# An antibody Fv against an Enterococcus rhodanese domain-containing protein

The starting design is an antibody Fv that sits mostly on loops of its target, a rhodanese domain-containing protein from Enterococcus. Every structure and outcome here is computed, and none is measured. Numbering is sequential along each chain.

Target: MFESISTPDFETLYTNKELNVIDIRETNSYLQGHLAHSISLPVTVLPNMLQKLNKAKTYHIISYSGRRSEVIASFMATKGFHAVHVIGGIKQLSKDF

Starting design: VH: EVQLLESGGGLVQPGGSLRLSCAASGFTFSSSYMSWVRQAPGKGLEWVSSINRDSAFTYYADSVKGRFTISRDNSKNTLYLQMNSLRAEDTAVYYCARLPSLWITPNDDAGVWGQGTTVTVSS VL: QAVLTQPASLSASPGASASLTCTLRSGIDVGGYDIYWYQQKPGSPPQYLLRYHSDLDKQQGSGVPSRFSGSKDASANAGILLISGLQSEDEADYYCMIVLNNRAVFGGGTKLTVL

The predicted pose of the binder on its target:
């Protein structure tokens, strides 16, 4: 099973700890604006890159609105990863910064 | 032409107060993350404070927290720094800058600095 | 331990290249950070040079010559500013910066001397 986190709770963690954040939007969207220290791994690329990720780490998964990140976090959980879906996604987070 | 112009620096005694202003032009100030950075004589750059576009989030260096207050007036395209309980170690050139936030964009957050205003805290 | 460490000074000859390092503290992985570079000449404000995250995610500052470029050295946990074809006007202080925990964090700066 995957986990979910609200944007306020995510922001509290993000600002107090170094987190592993994956942005699953298309590369062009990432380049036009993204959360600092997030890693660009689009949905089309991420499944092939899982073997390069560390199952001992927690990954926070961010999409535009949170809908696709929920699906991807669930997928990663089936592969043995600790994946946390960020509710509200970039749409909400970009407003706070 | 994008410009930032600081004002309000001067000589002040320890324990005194000053208010710095930064007039912005040539860009959409109301959408910009804004910062103050200072540089003591002969020293490096030290970030002081930042504020997001609608003032909902403000951030301070530990050295100034509780003494300095960043604010903005988007209707006047002006950034402010209220400095209270000033100490000798606050002596520096204070720059208004558009620095990156936690939200990284290709063009708008990194490239604009004012000329600076000098604050001297001395008996 | 400082978040960003830069050598205090560096000298290089006109026409040569200078490689300025910005080393992140142990526990902070350079791969995850946008590294910003600023140039400052005496009596002037800092001037933005460039940002580097990856070869696909980088930005040259407006009017900054292409002989200035950014990179990372993952094995050294460092951001790199490369200045090729050094000119006398490149003599300046150079600062790196990252955004960490809601804060802009600057390195201590490197004074580049062009001899």
């Amino acid at each position: 099973m995957f986990e979910s986190i609200s944007t306020p709770d995510f922001e509290t963690l993000y600002t107090n700890k170094e987190l592993n954040v994956i942005d699953i939007r298309e590369t062009n969207s990432y380049l036009q604006g993204h959360l600092a220290h997030s890693i660009s791994l689009p949905v089309t690329v991420l499944p092939n890159m899982l073997q390069k990720l560390n199952k001992a780490k927690t990954y926070h998964i961010i999409s535009y609105s949170g809908r696709r990140s929920e699906v991807i976090a669930s997928f990663m959980a089936t592969k043995g990863f600790h994946a946390v879906h960020v509710i509200g996604g970039i749409k909400q987070l970009s407003k706070d910064f | 032409e994008v410009q930032l112009l600081e004002s309000g620096g001067g000589l002040v005694q320890p324990g005194g107060s000053l208010r710095l202003s930064c007039a912005a032009s040539g860009f959409t100030f109301s959408s910009s993350y804004m910062s103050w950075v200072r540089q003591a004589p002969g020293k490096g750059l030290e970030w002081v404070s930042s504020i997001n576009r609608d003032s909902a989030f403000t951030y301070y260096a530990d050295s100034v927290k509780g003494r300095f207050t960043i604010s903005r007036d988007n209707s006047k395209n002006t950034l402010y720094l209220q400095m209270n309980s000033l100490r000798a170690e606050d002596t520096a050139v204070y720059y208004c800058a558009r620095l990156p936030s936690l939200w990284i964009t290709p063009n708008d957050d990194a490239g604009v600095w004012g000329q600076g205003t000098t604050v001297t805290v001395s008996s | 331990q400082a978040v960003l460490t830069q050598p205090a000074s560096l000298s290089a000859s006109p026409g040569a290249s200078a490689s300025l390092t910005c080393t992140l503290r142990s526990g902070i992985d350079v791969g995850g950070y946008d590294i910003y570079w600023y140039q400052q000449k005496p009596g002037s404000p800092p001037q933005y040079l460039l940002r580097y995250h990856s070869d696909l995610d980088k930005q040259q500052g407006s009017g900054v010559p292409s002989r200035f470029s950014g990179s990372k050295d993952a094995s050294a946990n460092a951001g790199i500013l490369l200045i090729s074809g050094l000119q006398s006007e490149d003599e300046a202080d150079y600062y790196c910066m990252i955004v960490l925990n809601n804060r802009a964090v600057f390195g201590g700066g490197t004074k580049l001397t062009v001899l």

In CDR-H3, heavy Leu102 and Ile104 form backbone hydrogen bonds with target Ala36 and His34, while heavy Trp103 lies between target segments around Leu35 and Ile90. Heavy Phe57 rests on target Asp96, and the light chain meets target His37 and Thr15. This design is the current lead until another outranks it.

## CDR-H3 and its surroundings

Problem 1. What follows from heavy L102M in CDR-H3 together with light L56Y in CDR-L2?

Solution. The design ranks about level, so the current lead stays. Heavy Met102 keeps leucine's backbone bond and its packing against target Tyr14 and Phe97, and adds target Leu35, suggesting that either flexible hydrophobic side chain fits. Light residue 56 only grazes target Leu31 in both forms.

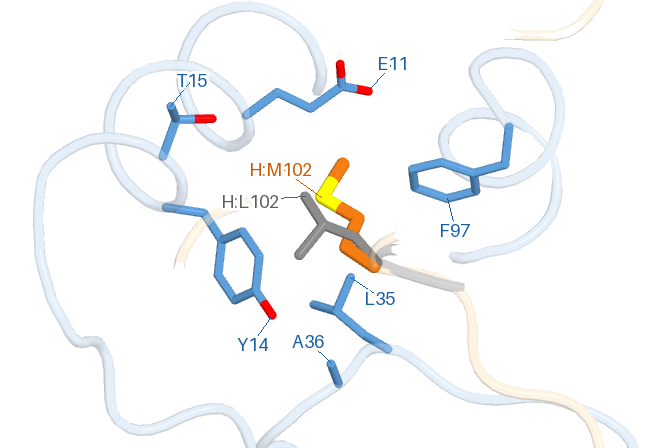
Heavy L102M near target Tyr14, Leu35 and Phe97, with the old side chain gray, the new one orange and target residues blue. Dashes in these pictures mark polar contacts in a single prediction; some don't hold up in repeat predictions, and the text doesn't count them.

Problem 2. How does heavy P106T fare alongside light D34S in CDR-L1?

Solution. It ranks lower. Heavy Pro106 lies against target Gln32 and light Asp34 brushes target His37, but the edited Fv cannot be placed reliably. Proline's rigidity may help shape CDR-H3, though either edit could be responsible.

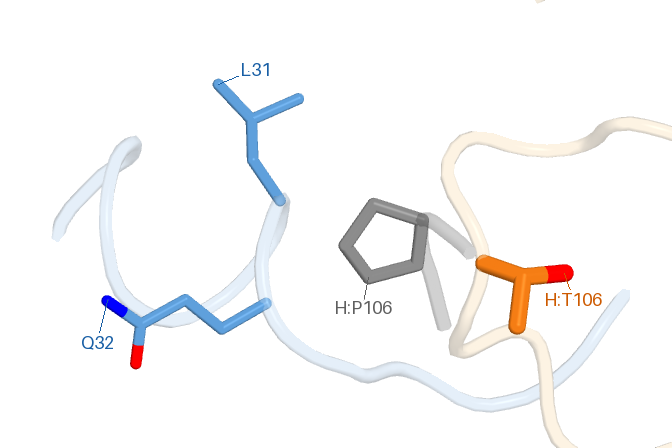
Heavy P106T beside target Leu31 and Gln32.

Problem 3. What about heavy R53I and I104N with light N101L, spread over three loops?

Solution. This is a poorer predicted binder, with an uncertain position on the target. Heavy Ile104 covers target His34 and Ala36, which polar asparagine may do less well. Heavy Arg53, skimming target Ser94 and Lys95, and light Asn101, against target Thr15, also change, so the cause is unresolved.

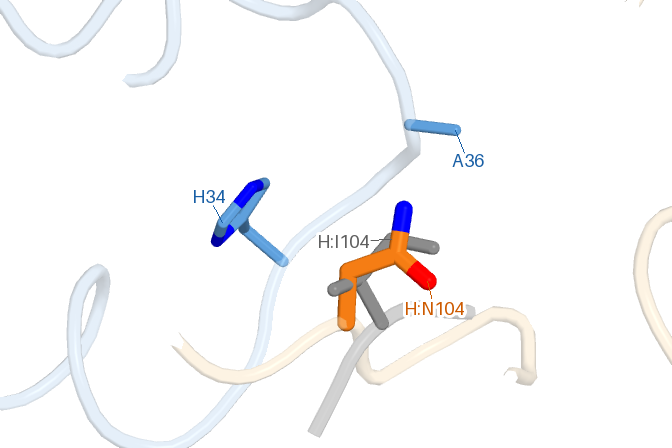
Heavy I104N with target His34 and Ala36.

Problem 4. Where does a design with heavy W103Q, light Y33H and light N102S rank?

Solution. It falls below the current lead and has no dependable pose. Heavy Trp103 normally spans target Gly33, His34, Leu35, Ile90, Ser94 and Phe97, a surface glutamine probably cannot cover. Light Tyr33 and Asn102, against target His37 and Thr15 respectively, may also be missed.

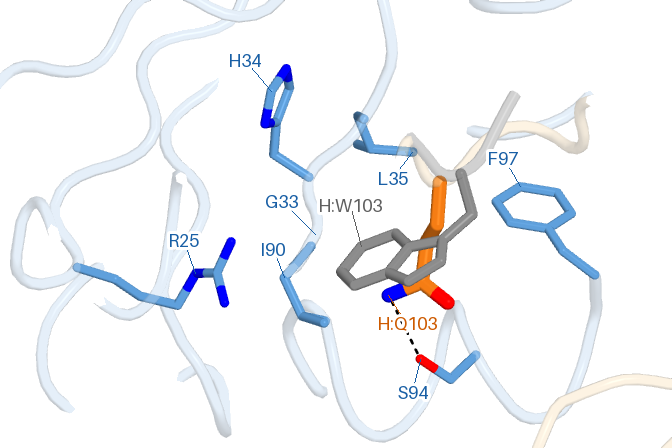
Heavy W103Q among target His34, Leu35, Ile90 and Phe97.

Problem 5. Suppose CDR-H3 takes heavy L102F, W103F and T105S at once. What happens?

Solution. The modelled interface deteriorates, and the new contacts are unclear. Phenylalanine might crowd target Tyr14 and Phe97 from heavy position 102, or underfill the space left by tryptophan. Heavy Thr105 has only glancing contact with target Gln32 and Gly33 to lose.

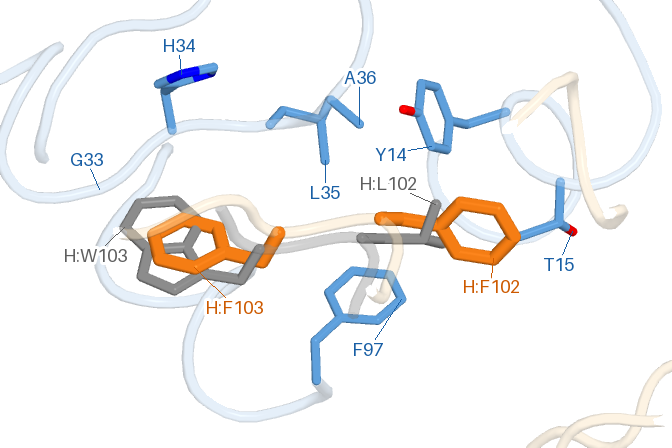
Heavy W103F and L102F near target Tyr14, Leu35 and Phe97.

Problem 6. What does heavy W103N do alone?

Solution. It gives a far poorer predicted binder, with no settled placement. This single edit isolates the tryptophan. A small polar amide presumably cannot replace a broad ring against hydrophobic target Leu35, Ile90 and Phe97. The starting design remains the current lead.

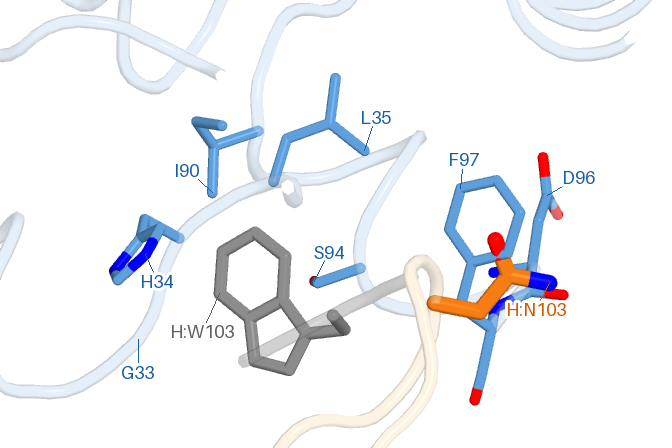
Heavy W103N, laid onto the earlier design's pose, with target Leu35, Ile90 and Phe97.

## CDR-L1 and target His37

Problem 7. How does the interface respond to light G32R in CDR-L1?

Solution. The modelled interface improves, and this design becomes the current lead. Glycine scarcely reaches target His37, whereas arginine hydrogen-bonds to the backbone of target Leu19 and His37. A long side chain tipped with hydrogen-bond donors plausibly suits these backbone carbonyls. Elsewhere, heavy Phe57 moves from target Asp96 to Glu11, and heavy Tyr59 replaces light Asn101 against target Thr15.

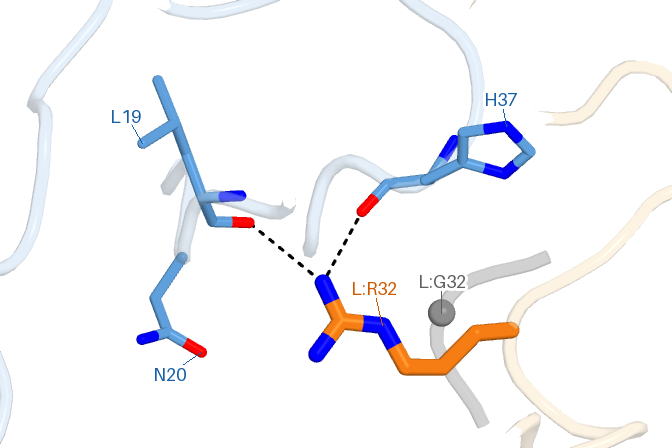
Light G32R with target Leu19, Asn20 and His37.

## CDR-H2 and CDR-L3

Problem 8. With light Arg32 carried forward, what comes of heavy R53L, F57T and T105V?

Solution. The design ranks lower and cannot be positioned with confidence. In the current lead, heavy Arg53 hydrogen-bonds to the backbone of target Lys95, which a leucine side chain cannot do. Threonine also offers target Glu11 less surface than heavy Phe57 does. Either loss could matter, as could changing the peripheral heavy Thr105.

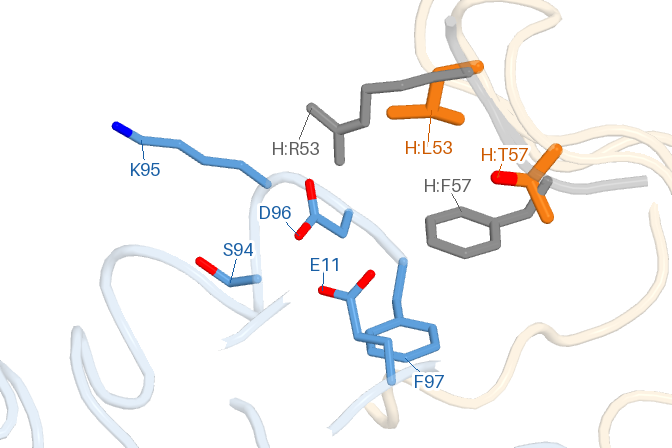
Heavy R53L and F57T near target Glu11, Lys95 and Asp96.

Problem 9. What is the effect of heavy N52R with F57S, both in CDR-H2?

Solution. The result is a far better predicted binder, and both edits enter the current lead. Heavy Asn52 bonds to the backbone of target Asp96. Arginine instead forms salt bridges with target Glu11 and Asp96, hydrogen-bonds to target Ser94 and lies against target Asp96 and Phe97, where heavy Tyr33 now joins it. Heavy Ser57 gives up phenylalanine's contact with target Glu11. Positive charge in an acidic patch is the likely explanation, although the smaller neighbour may contribute.

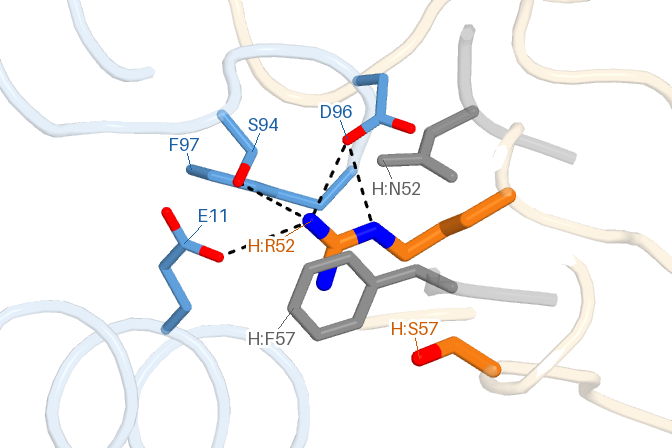
Heavy N52R and F57S with target Glu11, Ser94, Asp96 and Phe97.

Problem 10. How do heavy R52S, R53N and S101D compare with this current lead?

Solution. They rank far lower, leaving no trustworthy pose. Both arginines that pair with target Asp96 disappear, and heavy Ser101, against target Phe97, becomes acidic. This swing in charge probably suits the acidic patch poorly.

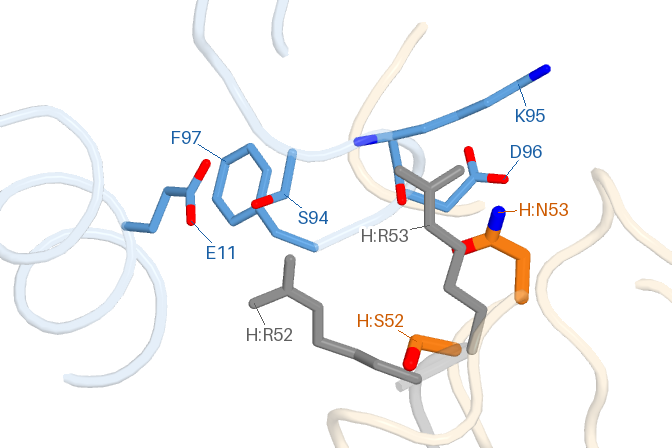
Heavy R52S and R53N beside target Glu11, Lys95 and Asp96.

Problem 11. What if heavy R52V accompanies light V99N and N101S in CDR-L3?

Solution. A poorer predicted binder results. Heavy Val52 holds no lasting contact, so arginine's salt bridges are gone. Light Asn99 makes a backbone hydrogen bond to target His37, which valine only skims in the current lead, but light Ser101 loosens asparagine's packing against target Asn16 and Lys17. The losses apparently outweigh the gains.

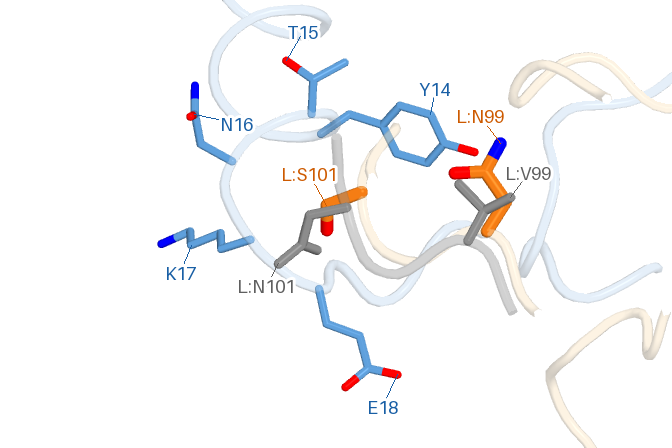
Light N101S and V99N near target Thr15, Asn16, Lys17 and Glu18.

Problem 12. Where do heavy S57F, heavy S101G and light N101R leave the design?

Solution. It ranks higher, and all three pass into the current lead. Light Arg101 keeps asparagine's packing against target Asn16 and Lys17 and adds a salt bridge with target Glu18. The restored heavy Phe57 finds no stable partner, and heavy Gly101 touches target Phe97 less than serine does. Meanwhile, light Arg32 gains a hydrogen bond to target Asn20, and heavy Arg52 trades its salt bridge with target Asp96 for a bond to that residue's backbone. The new charge pair is a plausible cause, but no edit is isolated.

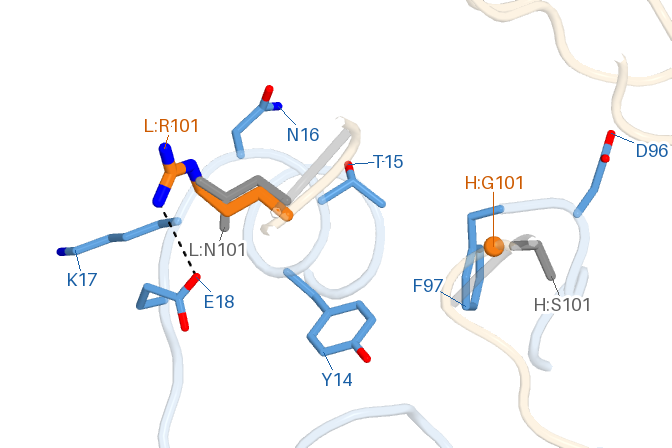
Light N101R and heavy S101G with target Asn16, Lys17, Glu18 and Phe97.

## The CDR-H3 centre and its flanks

Problem 13. What does light R32N do in CDR-L1?

Solution. The modelled interface deteriorates sharply. Arginine's hydrogen bonds to target Leu19, Asn20 and His37 give way to faint contact with target Glu18, His37 and Ile39. Asparagine can donate hydrogen bonds too, but it is uncharged and seems too short for this gap.

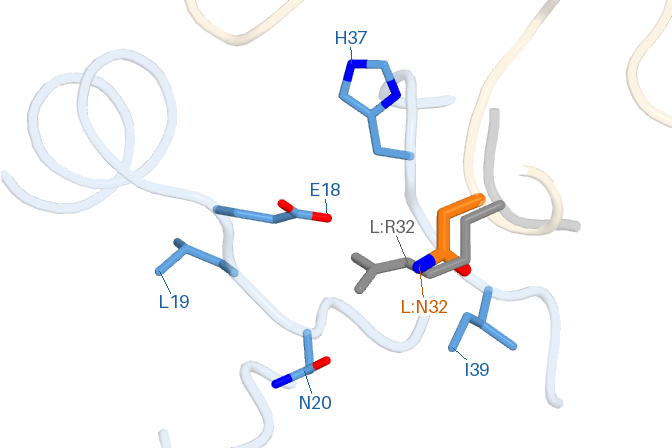
Light R32N near target Leu19, Asn20, His37 and Ile39.

Problem 14. How does heavy W103Q fare as the only edit to the current lead?

Solution. It ranks far lower. Tryptophan here contacts target Gly33, His34, Leu35, Ile90 and Lys95, while the glutamine design has no reliable placement. As with asparagine, the missing ring surface probably matters, even with the added arginines present.

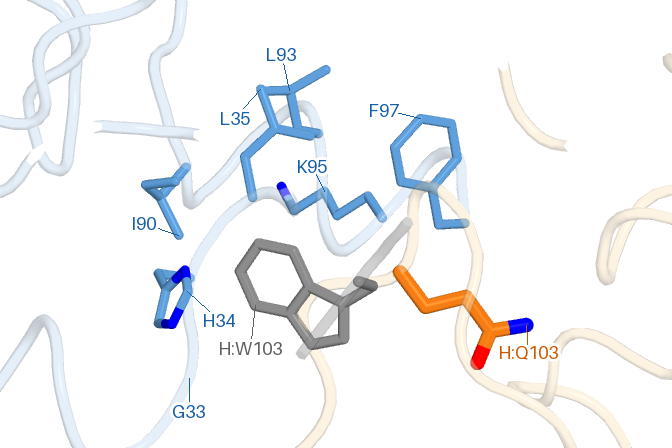
Heavy W103Q among target His34, Leu35, Ile90 and Lys95.

Problem 15. What happens with an aromatic side chain in CDR-L1, through light R32Y?

Solution. The design is a much poorer predicted binder. Tyrosine lies against target Asn20, His37, Ser38 and Ile39 and pairs its backbone with target Ser38, but arginine's hydrogen bonds vanish. Heavy-chain contacts with target Thr15, Asp96 and Phe97 are lost too. Since glycine and asparagine also trail arginine, this site appears to favor reach combined with a charged donor group over bulk alone.

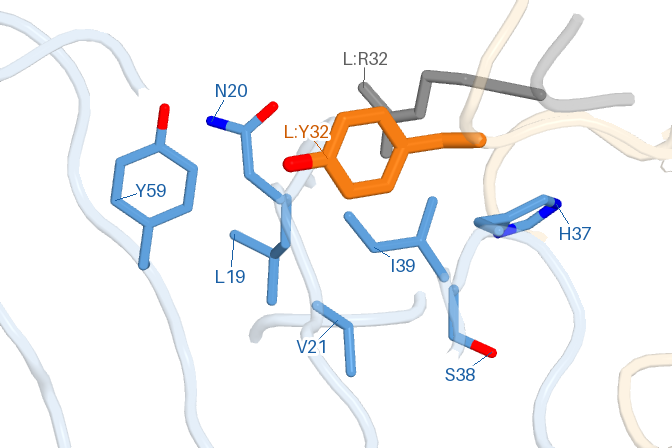
Light R32Y with target Asn20, His37, Ser38 and Ile39.

Problem 16. What follows from light Y33K in CDR-L1 and light L56V in CDR-L2?

Solution. The modelled interface deteriorates greatly. Lysine turns tyrosine's hydrogen bond with target Glu18 into a salt bridge and still meets target His37, while valine, like leucine, hardly reaches target Leu31. These local contacts do not explain the drop, though some heavy-chain contacts with target Asp96 and Phe97 also disappear.

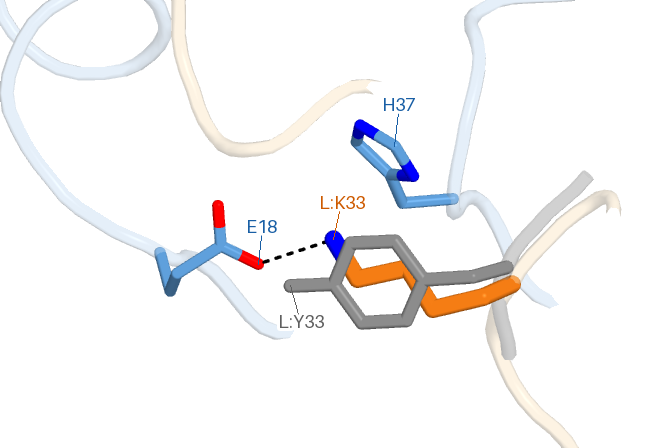
Light Y33K beside target Glu18 and His37.

Problem 17. How does heavy R53L in CDR-H2 combine with light L56Y?

Solution. The pair ranks lower. Heavy Leu53 retains the backbone bond and packing with target Asp96 but lacks arginine's salt bridge, although heavy Arg52 regains its own. Heavy Leu102 loses packing against target Thr15 and Ala36. Light Tyr56 remains marginal at target Leu31, as in the level-ranked first design, so R53L is the likelier cause.

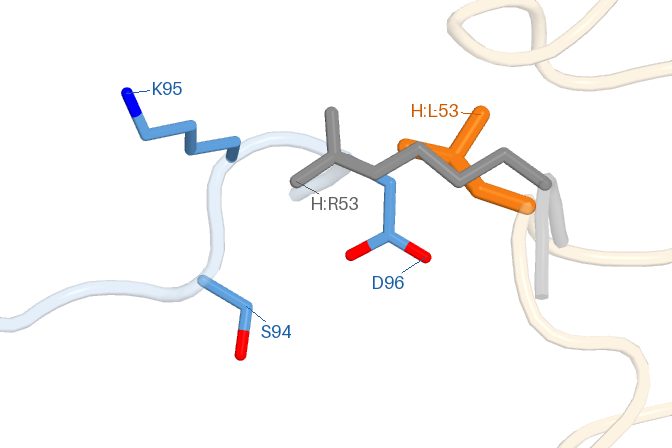
Heavy R53L near target Ser94, Lys95 and Asp96.

## The whole interface

The best of the series is design 12, which ranks far higher than the start and has a confidently predicted interface. It carries heavy N52R and S101G and light G32R and N101R, with heavy position 57 back at its starting phenylalanine.

Final design: VH: EVQLLESGGGLVQPGGSLRLSCAASGFTFSSSYMSWVRQAPGKGLEWVSSIRRDSAFTYYADSVKGRFTISRDNSKNTLYLQMNSLRAEDTAVYYCARLPGLWITPNDDAGVWGQGTTVTVSS VL: QAVLTQPASLSASPGASASLTCTLRSGIDVGRYDIYWYQQKPGSPPQYLLRYHSDLDKQQGSGVPSRFSGSKDASANAGILLISGLQSEDEADYYCMIVLRNRAVFGGGTKLTVL

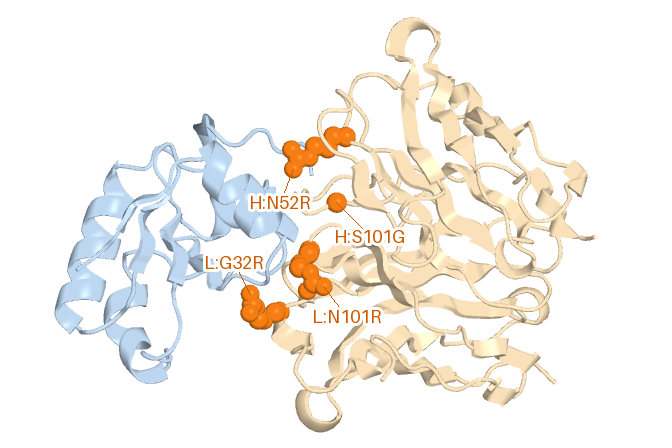
The final complex, with the target pale blue, the binder pale orange and side chains that differ from the start as orange spheres.

What, then, does this target want? At the centre, the predictions favor tryptophan at heavy 103 against target Leu35 and Ile90, flanked by aliphatic residues at heavy 102 and 104 whose backbones pair with target Ala36 and His34. They also favor arginine at light 32, reaching target Leu19, Asn20 and His37. Heavy Trp103 and light Arg32 have the firmest support, because single edits test them.

On the evidence of combined edits, the predictions prefer arginines at heavy 52 and 53 near target Asp96, and at light 101 facing target Glu18. They likewise lean toward keeping light Tyr33 and heavy Pro106.

They disfavor polar amides at heavy 103, short or aromatic side chains at light 32, and combinations that strip positive charge from CDR-H2. An added salt bridge or broader packing does not by itself make a better predicted binder, so each gain must be weighed against what the rest of the interface loses.